Client: The target is the transcriptional regulatory protein, nodulation competitiveness determinant, from Hyphomicrobiales.

Target sequence: MTNESDTRSAELAELTADIVSAYVSNNPLPVSGLPDVIASVHASLSGLGTPIPPVAEPQTPAVNPKKSVTPDFIICLEDGKKFKSLKRHLSTDFGLTPDAYRAKWNLPHDYPMTAPNYAAQRSQLAKSIGLGRKAEPVAPAKKARKRNVKA

Starting nanobody, numbered sequentially: DVQLVESGGGSVQAGGSLRLSCAASGRGFYIVNMAWFRQAPGKEREFVVAINWDDGRTSYADSVKGRFTISVDNAKDTVYLQMNSLKPEDTAVYYCAANFEDSETQDLRVYWGLGTQVTVSS

Consultant: Every structure and binding effect here is a computer prediction, not a measurement.

Client: Assess whether changing the binder's Tyr30 to Phe and Glu101 to Arg is likely to gain or lose affinity.

Consultant: It is predicted to lose a great deal. Glu101 in CDR3 forms salt bridges with target Arg88 and Arg122 and a hydrogen bond to Tyr118, while Tyr30 in CDR1 rests against that same Arg88. The variant has no reliable pose, plausibly because it brings a positive charge to two arginines, though this round cannot separate the substitutions.

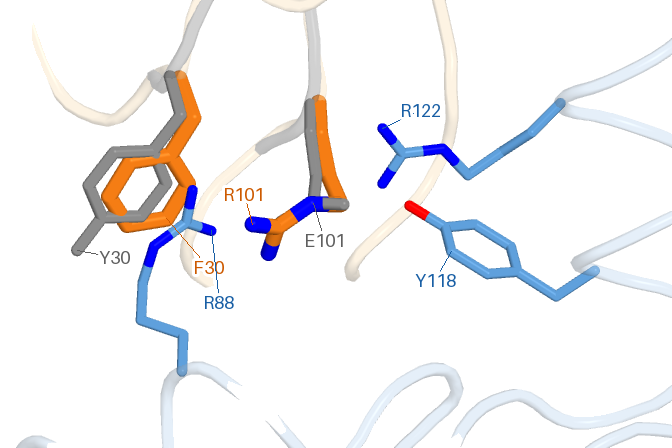
Glu101 to Arg and Tyr30 to Phe are overlaid on the earlier pose, with old side chains gray, new ones orange, and target Arg88, Tyr118 and Arg122 blue. Only one of the repeated predictions is pictured each time, with dashes for its possible hydrogen bonds; the text counts only contacts that most of the models share.

Client: Evaluate Val32 to Pro with Asn99 to Ser: better binder, worse binder, or equivalent?

Consultant: A far worse binder, by prediction, so the starting design remains the template. Val32 in CDR1 grazes target Arg122, and Asn99 in CDR3 lies against target Leu125 and Ile129. No dependable complex emerges. Proline may distort the loop, and serine may cover those nonpolar helix residues poorly.

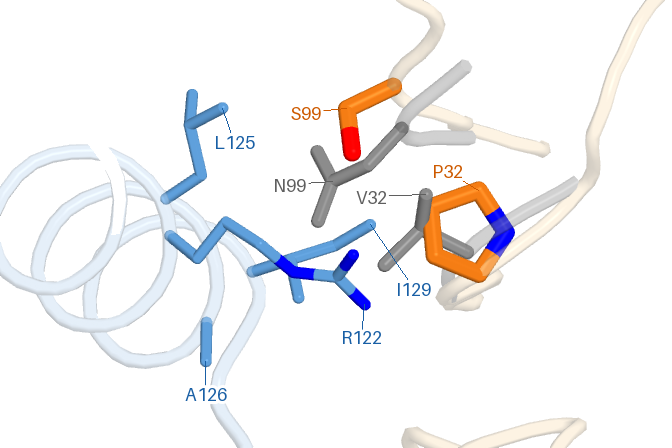
Asn99 to Ser and Val32 to Pro are overlaid on the earlier pose near target Arg122, Leu125, Ala126 and Ile129.

Client: After Ala35 to Phe and Ile51 to Tyr, how well does it bind?

Consultant: Less well than the template, the predictions say. Ala35 in CDR1 sits against target Ile129, and Ile51 in CDR2 only brushes target Leu131. The variant's placement is uncertain, but an aromatic ring may crowd a space that fits alanine's methyl group.

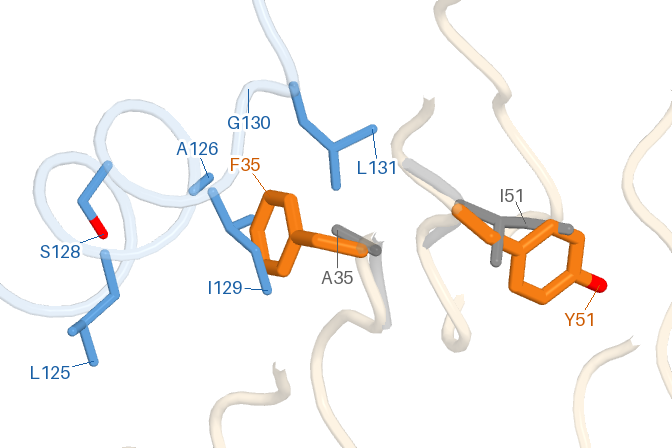
Ala35 to Phe and Ile51 to Tyr are overlaid on the earlier pose near target Leu125, Ile129 and Leu131.

Client: Classify the effect of Tyr30 to Phe with Ala97 to Gly on affinity: enhancing, neutral, or detrimental?

Consultant: Neutral as computed, and the template stays. Phe30 keeps the contact with target Arg88, and position 97 in CDR3 still just reaches target Ile129. The binder shifts, bringing its Phe37 and Trp112 against target Val138 and its Phe47 against target Ala135, without net benefit. Tyr30's hydroxyl seems dispensable, which points to Glu101 to Arg as the first round's problem.

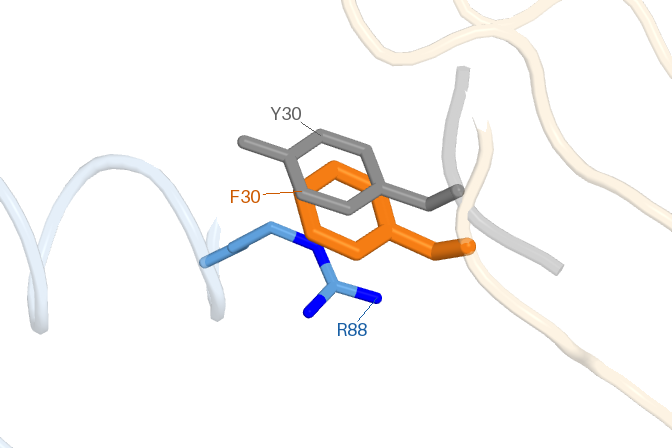
Tyr30 to Phe is shown beside target Arg88.

Client: Is Glu101 to Leu with Gln106 to Leu good or bad news for binding?

Consultant: Very bad news for predicted binding. In the template, Gln106 in CDR3 hydrogen-bonds to the backbone of target Lys84 and Ser85, and Glu101 pairs with the target's arginines. A leucine side chain can do neither, which may explain why no convincing pose appears.

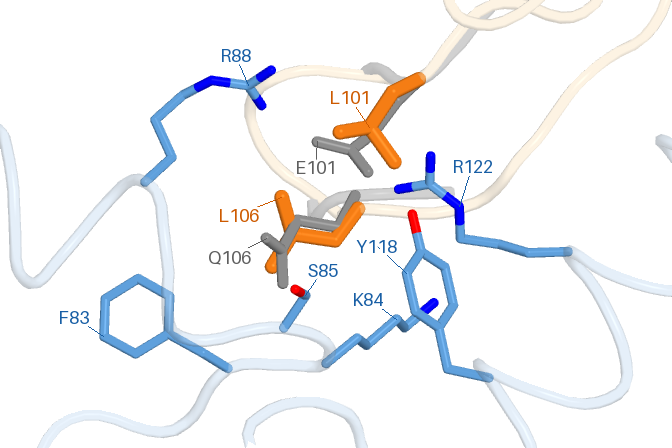
Gln106 to Leu and Glu101 to Leu are overlaid on the earlier pose near target Lys84, Ser85, Arg88, Tyr118 and Arg122.

Client: Tell me if Thr105 to Gly with Leu108 to Ile compromises binding.

Consultant: Yes, modelled binding is compromised. Within CDR3, Thr105 only skims target Lys84, but Leu108 nestles among target Tyr118, Gln121, Arg122 and Leu125. The new contacts are uncertain. Isoleucine branches closer to the backbone and may fit badly, or glycine may loosen the loop.

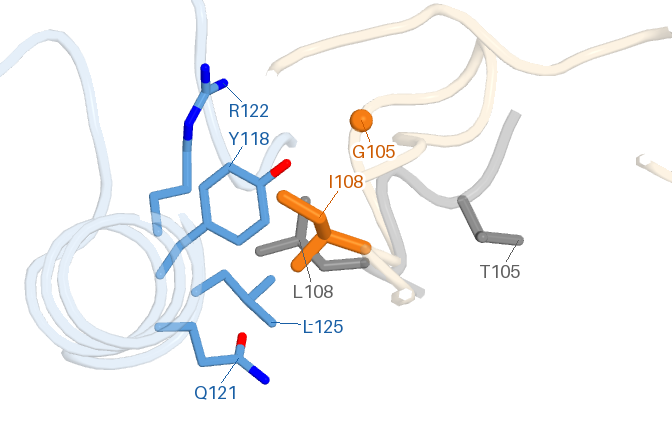
Leu108 to Ile and Thr105 to Gly are overlaid on the earlier pose near target Tyr118, Gln121, Arg122 and Leu125.

Client: Is the variant with Asn33 to Asp and Gln106 to Phe likely to gain or lose affinity?

Consultant: It is expected to lose affinity, and it cannot be placed with confidence. Asn33 in CDR1 touches target Ile129 and Leu131, nonpolar neighbors that probably disfavor a charge. Phenylalanine also cannot reproduce Gln106's hydrogen bonds to the target backbone, so either substitution could be responsible.

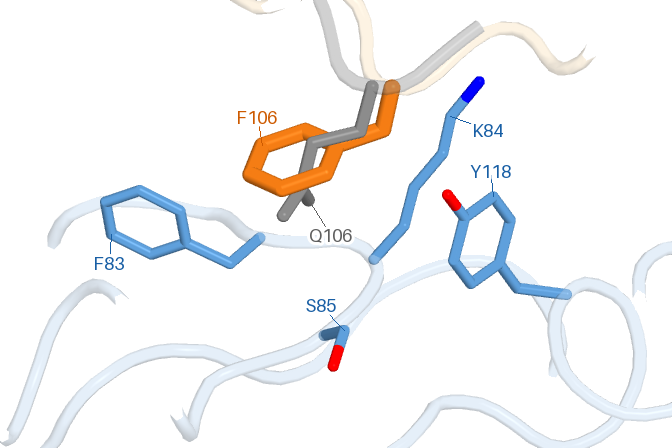
Gln106 to Phe is overlaid on the earlier pose near target Phe83, Lys84, Ser85 and Tyr118.

Client: Evaluate Tyr30 to Asn with Leu108 to Met: better, worse, or equivalent?

Consultant: A much worse binder in the predictions, with no trustworthy pose. Asparagine lacks the broad ring that Tyr30 lays against target Arg88. Methionine is nonpolar but more flexible than leucine, and may sit less snugly between target Tyr118 and Leu125.

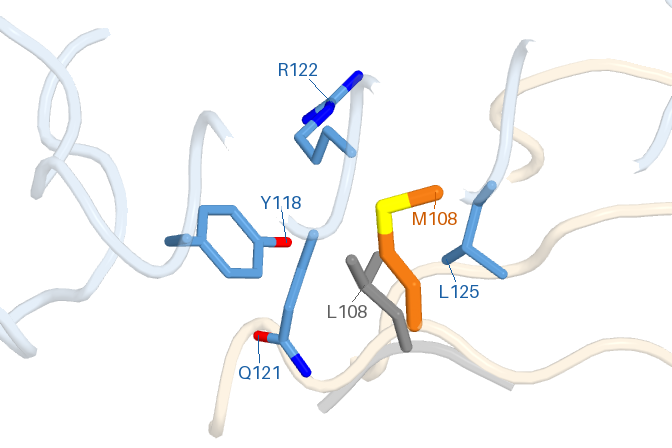
Leu108 to Met is overlaid on the earlier pose near target Tyr118, Gln121, Arg122 and Leu125.

Client: After Tyr30 to Trp and Ala35 to Ile, how well does it bind?

Consultant: Far less well, as modelled. Both substitutions add bulk at existing contacts, position 30 by target Arg88 and position 35 by target Ile129, and no clear binding arrangement results. Both larger residues tried at 35 accompany losses, suggesting limited room, although neither is tested alone.

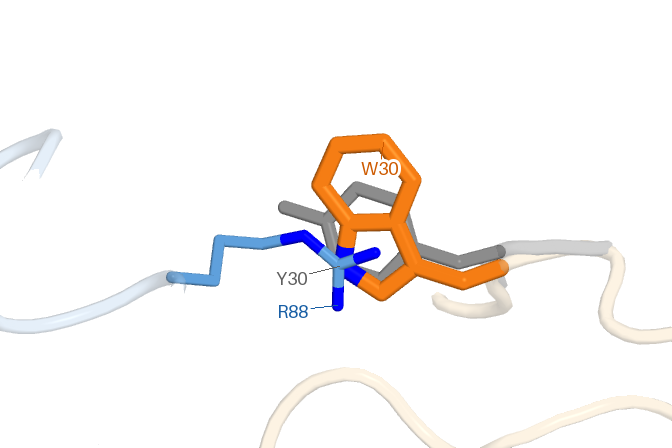
Tyr30 to Trp is overlaid on the earlier pose beside target Arg88.

Client: Classify Asn99 to Leu with Arg109 to Ser: enhancing, neutral, or detrimental?

Consultant: Enhancing for predicted affinity, and both join the template. Where Asn99 meets target Leu125 and Ile129, Leu99 meets Leu125 and Ala126, and a hydrocarbon probably suits this nonpolar helix face better than an amide. Position 109, also in CDR3, has no consistent contact either way, though shedding positive charge may help against a basic target.

The pose moves, and Gln106 now leans on target Tyr118. The binder's Asn33 and Phe47 ease away from target Ile129, and its Ser59 loses a hydrogen bond to the backbone of target Gly130.

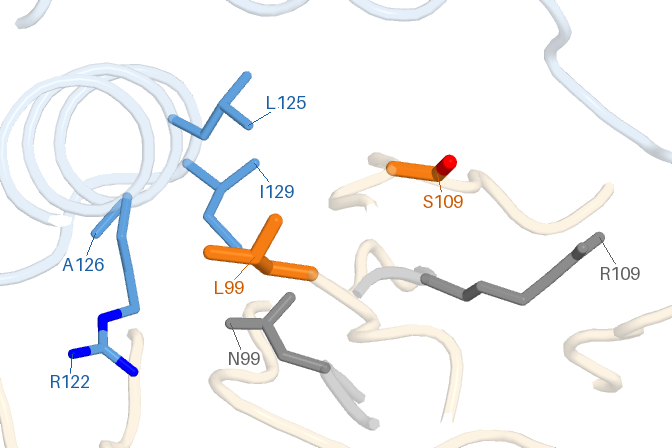
Asn99 to Leu and Arg109 to Ser are shown with target Arg122, Leu125, Ala126 and Ile129.

Client: Is Tyr30 to Lys with Ala98 to Lys good or bad news?

Consultant: Very bad news for computed binding, compared with the new template. Lys30 would put a positive charge where the ring meets target Arg88. Lys98 in CDR3 would put a long, charged chain where alanine scarcely reaches target Ile129. Without a reliable pose, repulsion and crowding remain inferences.

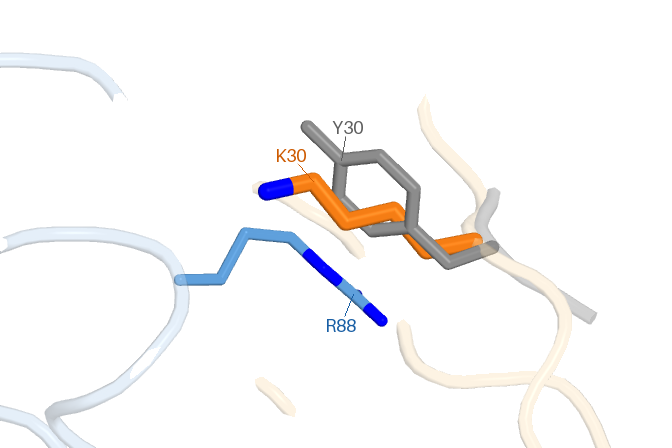
Tyr30 to Lys is shown with target Arg88.

Client: Tell me if Tyr30 to Glu with Glu101 to Lys compromises binding.

Consultant: Yes, severely, according to the predictions. The template's Glu101 holds a salt bridge to target Arg88 and a hydrogen bond to target Tyr118, and lysine reverses its charge. An acid replacing Tyr30 next to the same arginine apparently cannot compensate, and the pose is unresolved.

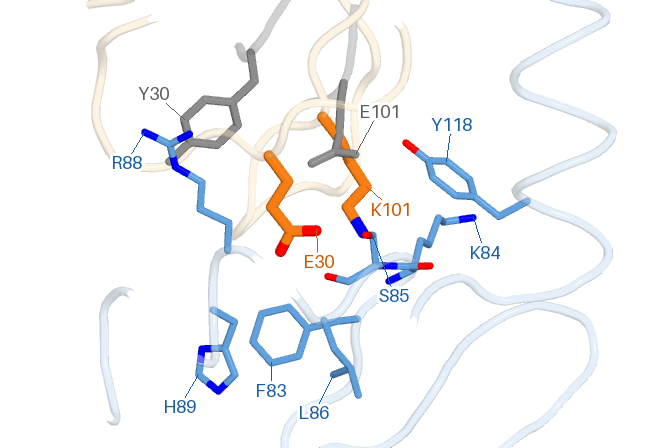
Glu101 to Lys and Tyr30 to Glu are shown with target residues including Lys84, Arg88 and Tyr118.

Client: Assess whether Val32 to Leu with Val110 to Ile is likely to gain or lose affinity.

Consultant: It is predicted to gain affinity, and the template takes both. In a shifted pose, Leu32 keeps valine's contact with target Arg122. Ile110 in CDR3 keeps the contact with target Leu125 and also reaches Ile129. Slightly longer nonpolar chains may fill space along the helix, though the credit cannot be divided.

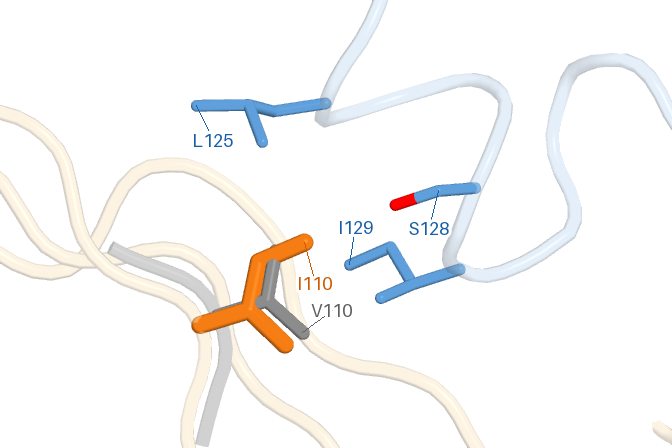
Val110 to Ile is shown near target Leu125, Ser128 and Ile129, with the old binder overlaid on the new pose.

Client: Evaluate Tyr30 to Glu with Ala98 to Val: better, worse, or equivalent?

Consultant: A worse binder, as computed. Glu30 stays against target Arg88 and adds a salt bridge, while Val98, like alanine, hardly touches target Ile129. The binder moves and Gln106 stops leaning on target Tyr118. The salt bridge may not repay the lost ring, or valine may fit poorly at 98.

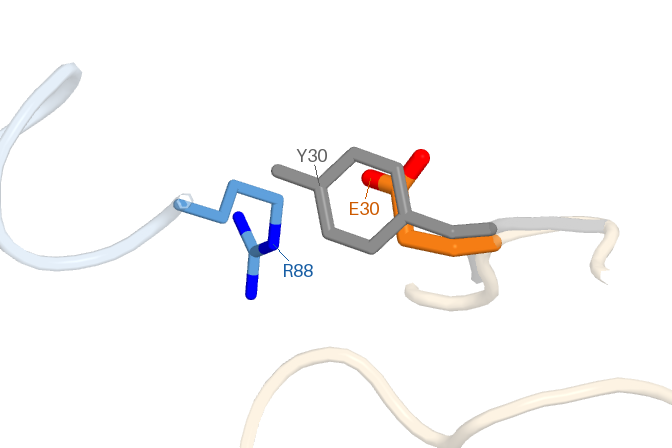
Tyr30 to Glu is shown beside target Arg88, with the old binder overlaid on the new pose.

Client: After Asn33 to Ala and Phe100 to Ile, how well does it bind?

Consultant: Better than before, by prediction, and both are carried forward. Asn33 brushes target Ala126, Ile129 and Leu131, and alanine only the latter two. Position 100 in CDR3 has no stable contact before or after, so direct contacts explain little.

As the pose adjusts, binder Phe47 regains target Ile129 and binder Ser59 regains its hydrogen bond to target Gly130. Gln106 gives up its packing and backbone hydrogen bond with target Tyr118. The smaller side chains may let the binder settle more favorably.

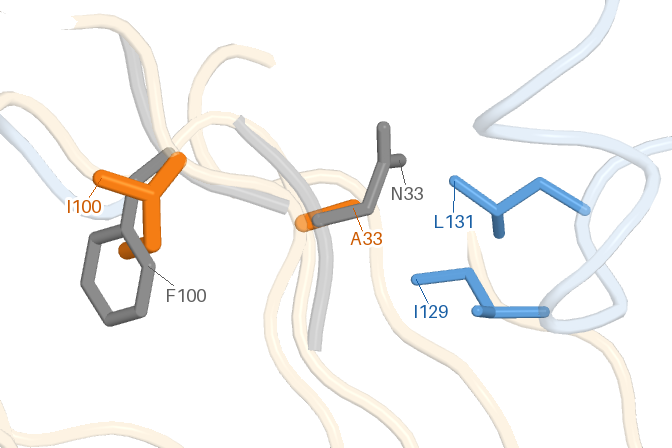
Asn33 to Ala and Phe100 to Ile are shown with target Ile129 and Leu131, with the old binder overlaid on the new pose.

Client: Classify Asp54 to Glu with Ser103 to Glu: enhancing, neutral, or detrimental?

Consultant: Neutral for modelled affinity, so neither is kept. Asp54 in CDR2 grazes target Lys142, whereas Glu54 forms a salt bridge with target Arg122 in a shifted pose. Position 103 in CDR3 has no steady partner either way. The new charge pair may only offset the cost of displacing water.

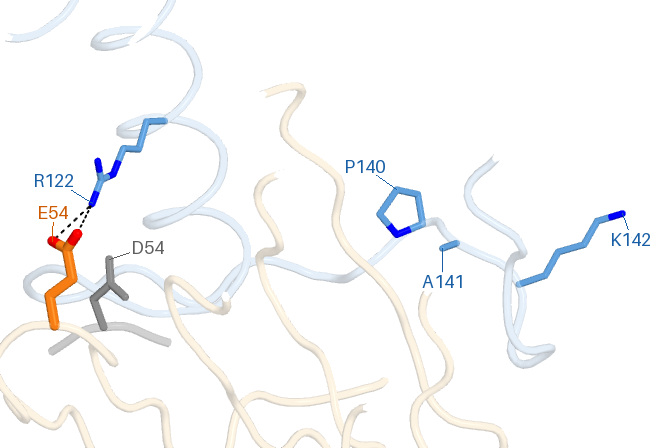
Asp54 to Glu is shown with target Arg122, Pro140, Ala141 and Lys142.

Client: Which design is best overall?

Consultant: The template carrying Val32 to Leu, Asn33 to Ala, Asn99 to Leu, Phe100 to Ile, Arg109 to Ser and Val110 to Ile. It is predicted to bind far better than the start, with moderate confidence in its interface.

Its sequence is: DVQLVESGGGSVQAGGSLRLSCAASGRGFYILAMAWFRQAPGKEREFVVAINWDDGRTSYADSVKGRFTISVDNAKDTVYLQMNSLKPEDTAVYYCAALIEDSETQDLSIYWGLGTQVTVSS

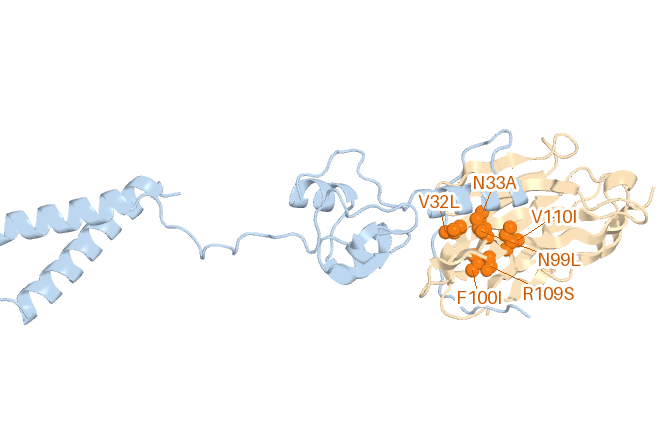
The final complex shows the target in pale blue and the binder in pale orange, with side chains that differ from the start as orange spheres.

Client: What does this target want from a binder?

Consultant: The predictions favor nonpolar cover for target Leu125, Ala126, Ile129 and Leu131. The binder supplies it through Leu99, Leu108 and Ile110, framework Phe37 and Phe47, and small Ala35 and Ala50, with Leu32 against target Arg122.

Around that patch they favor matched partners: acidic Glu101 and a tyrosine or phenylalanine at 30 for target Arg88, acidic Asp107 for target Lys84, and Gln106 and Ser59 for hydrogen bonds to the target backbone.

They argue against positive charge at binder positions 30 and 101, nonpolar replacements at 101 and 106, added bulk at 35 and 98, and even close substitutes for Leu108. An extra salt bridge does not guarantee a gain. Because the substitutions come in pairs, each preference at a single position remains an inference.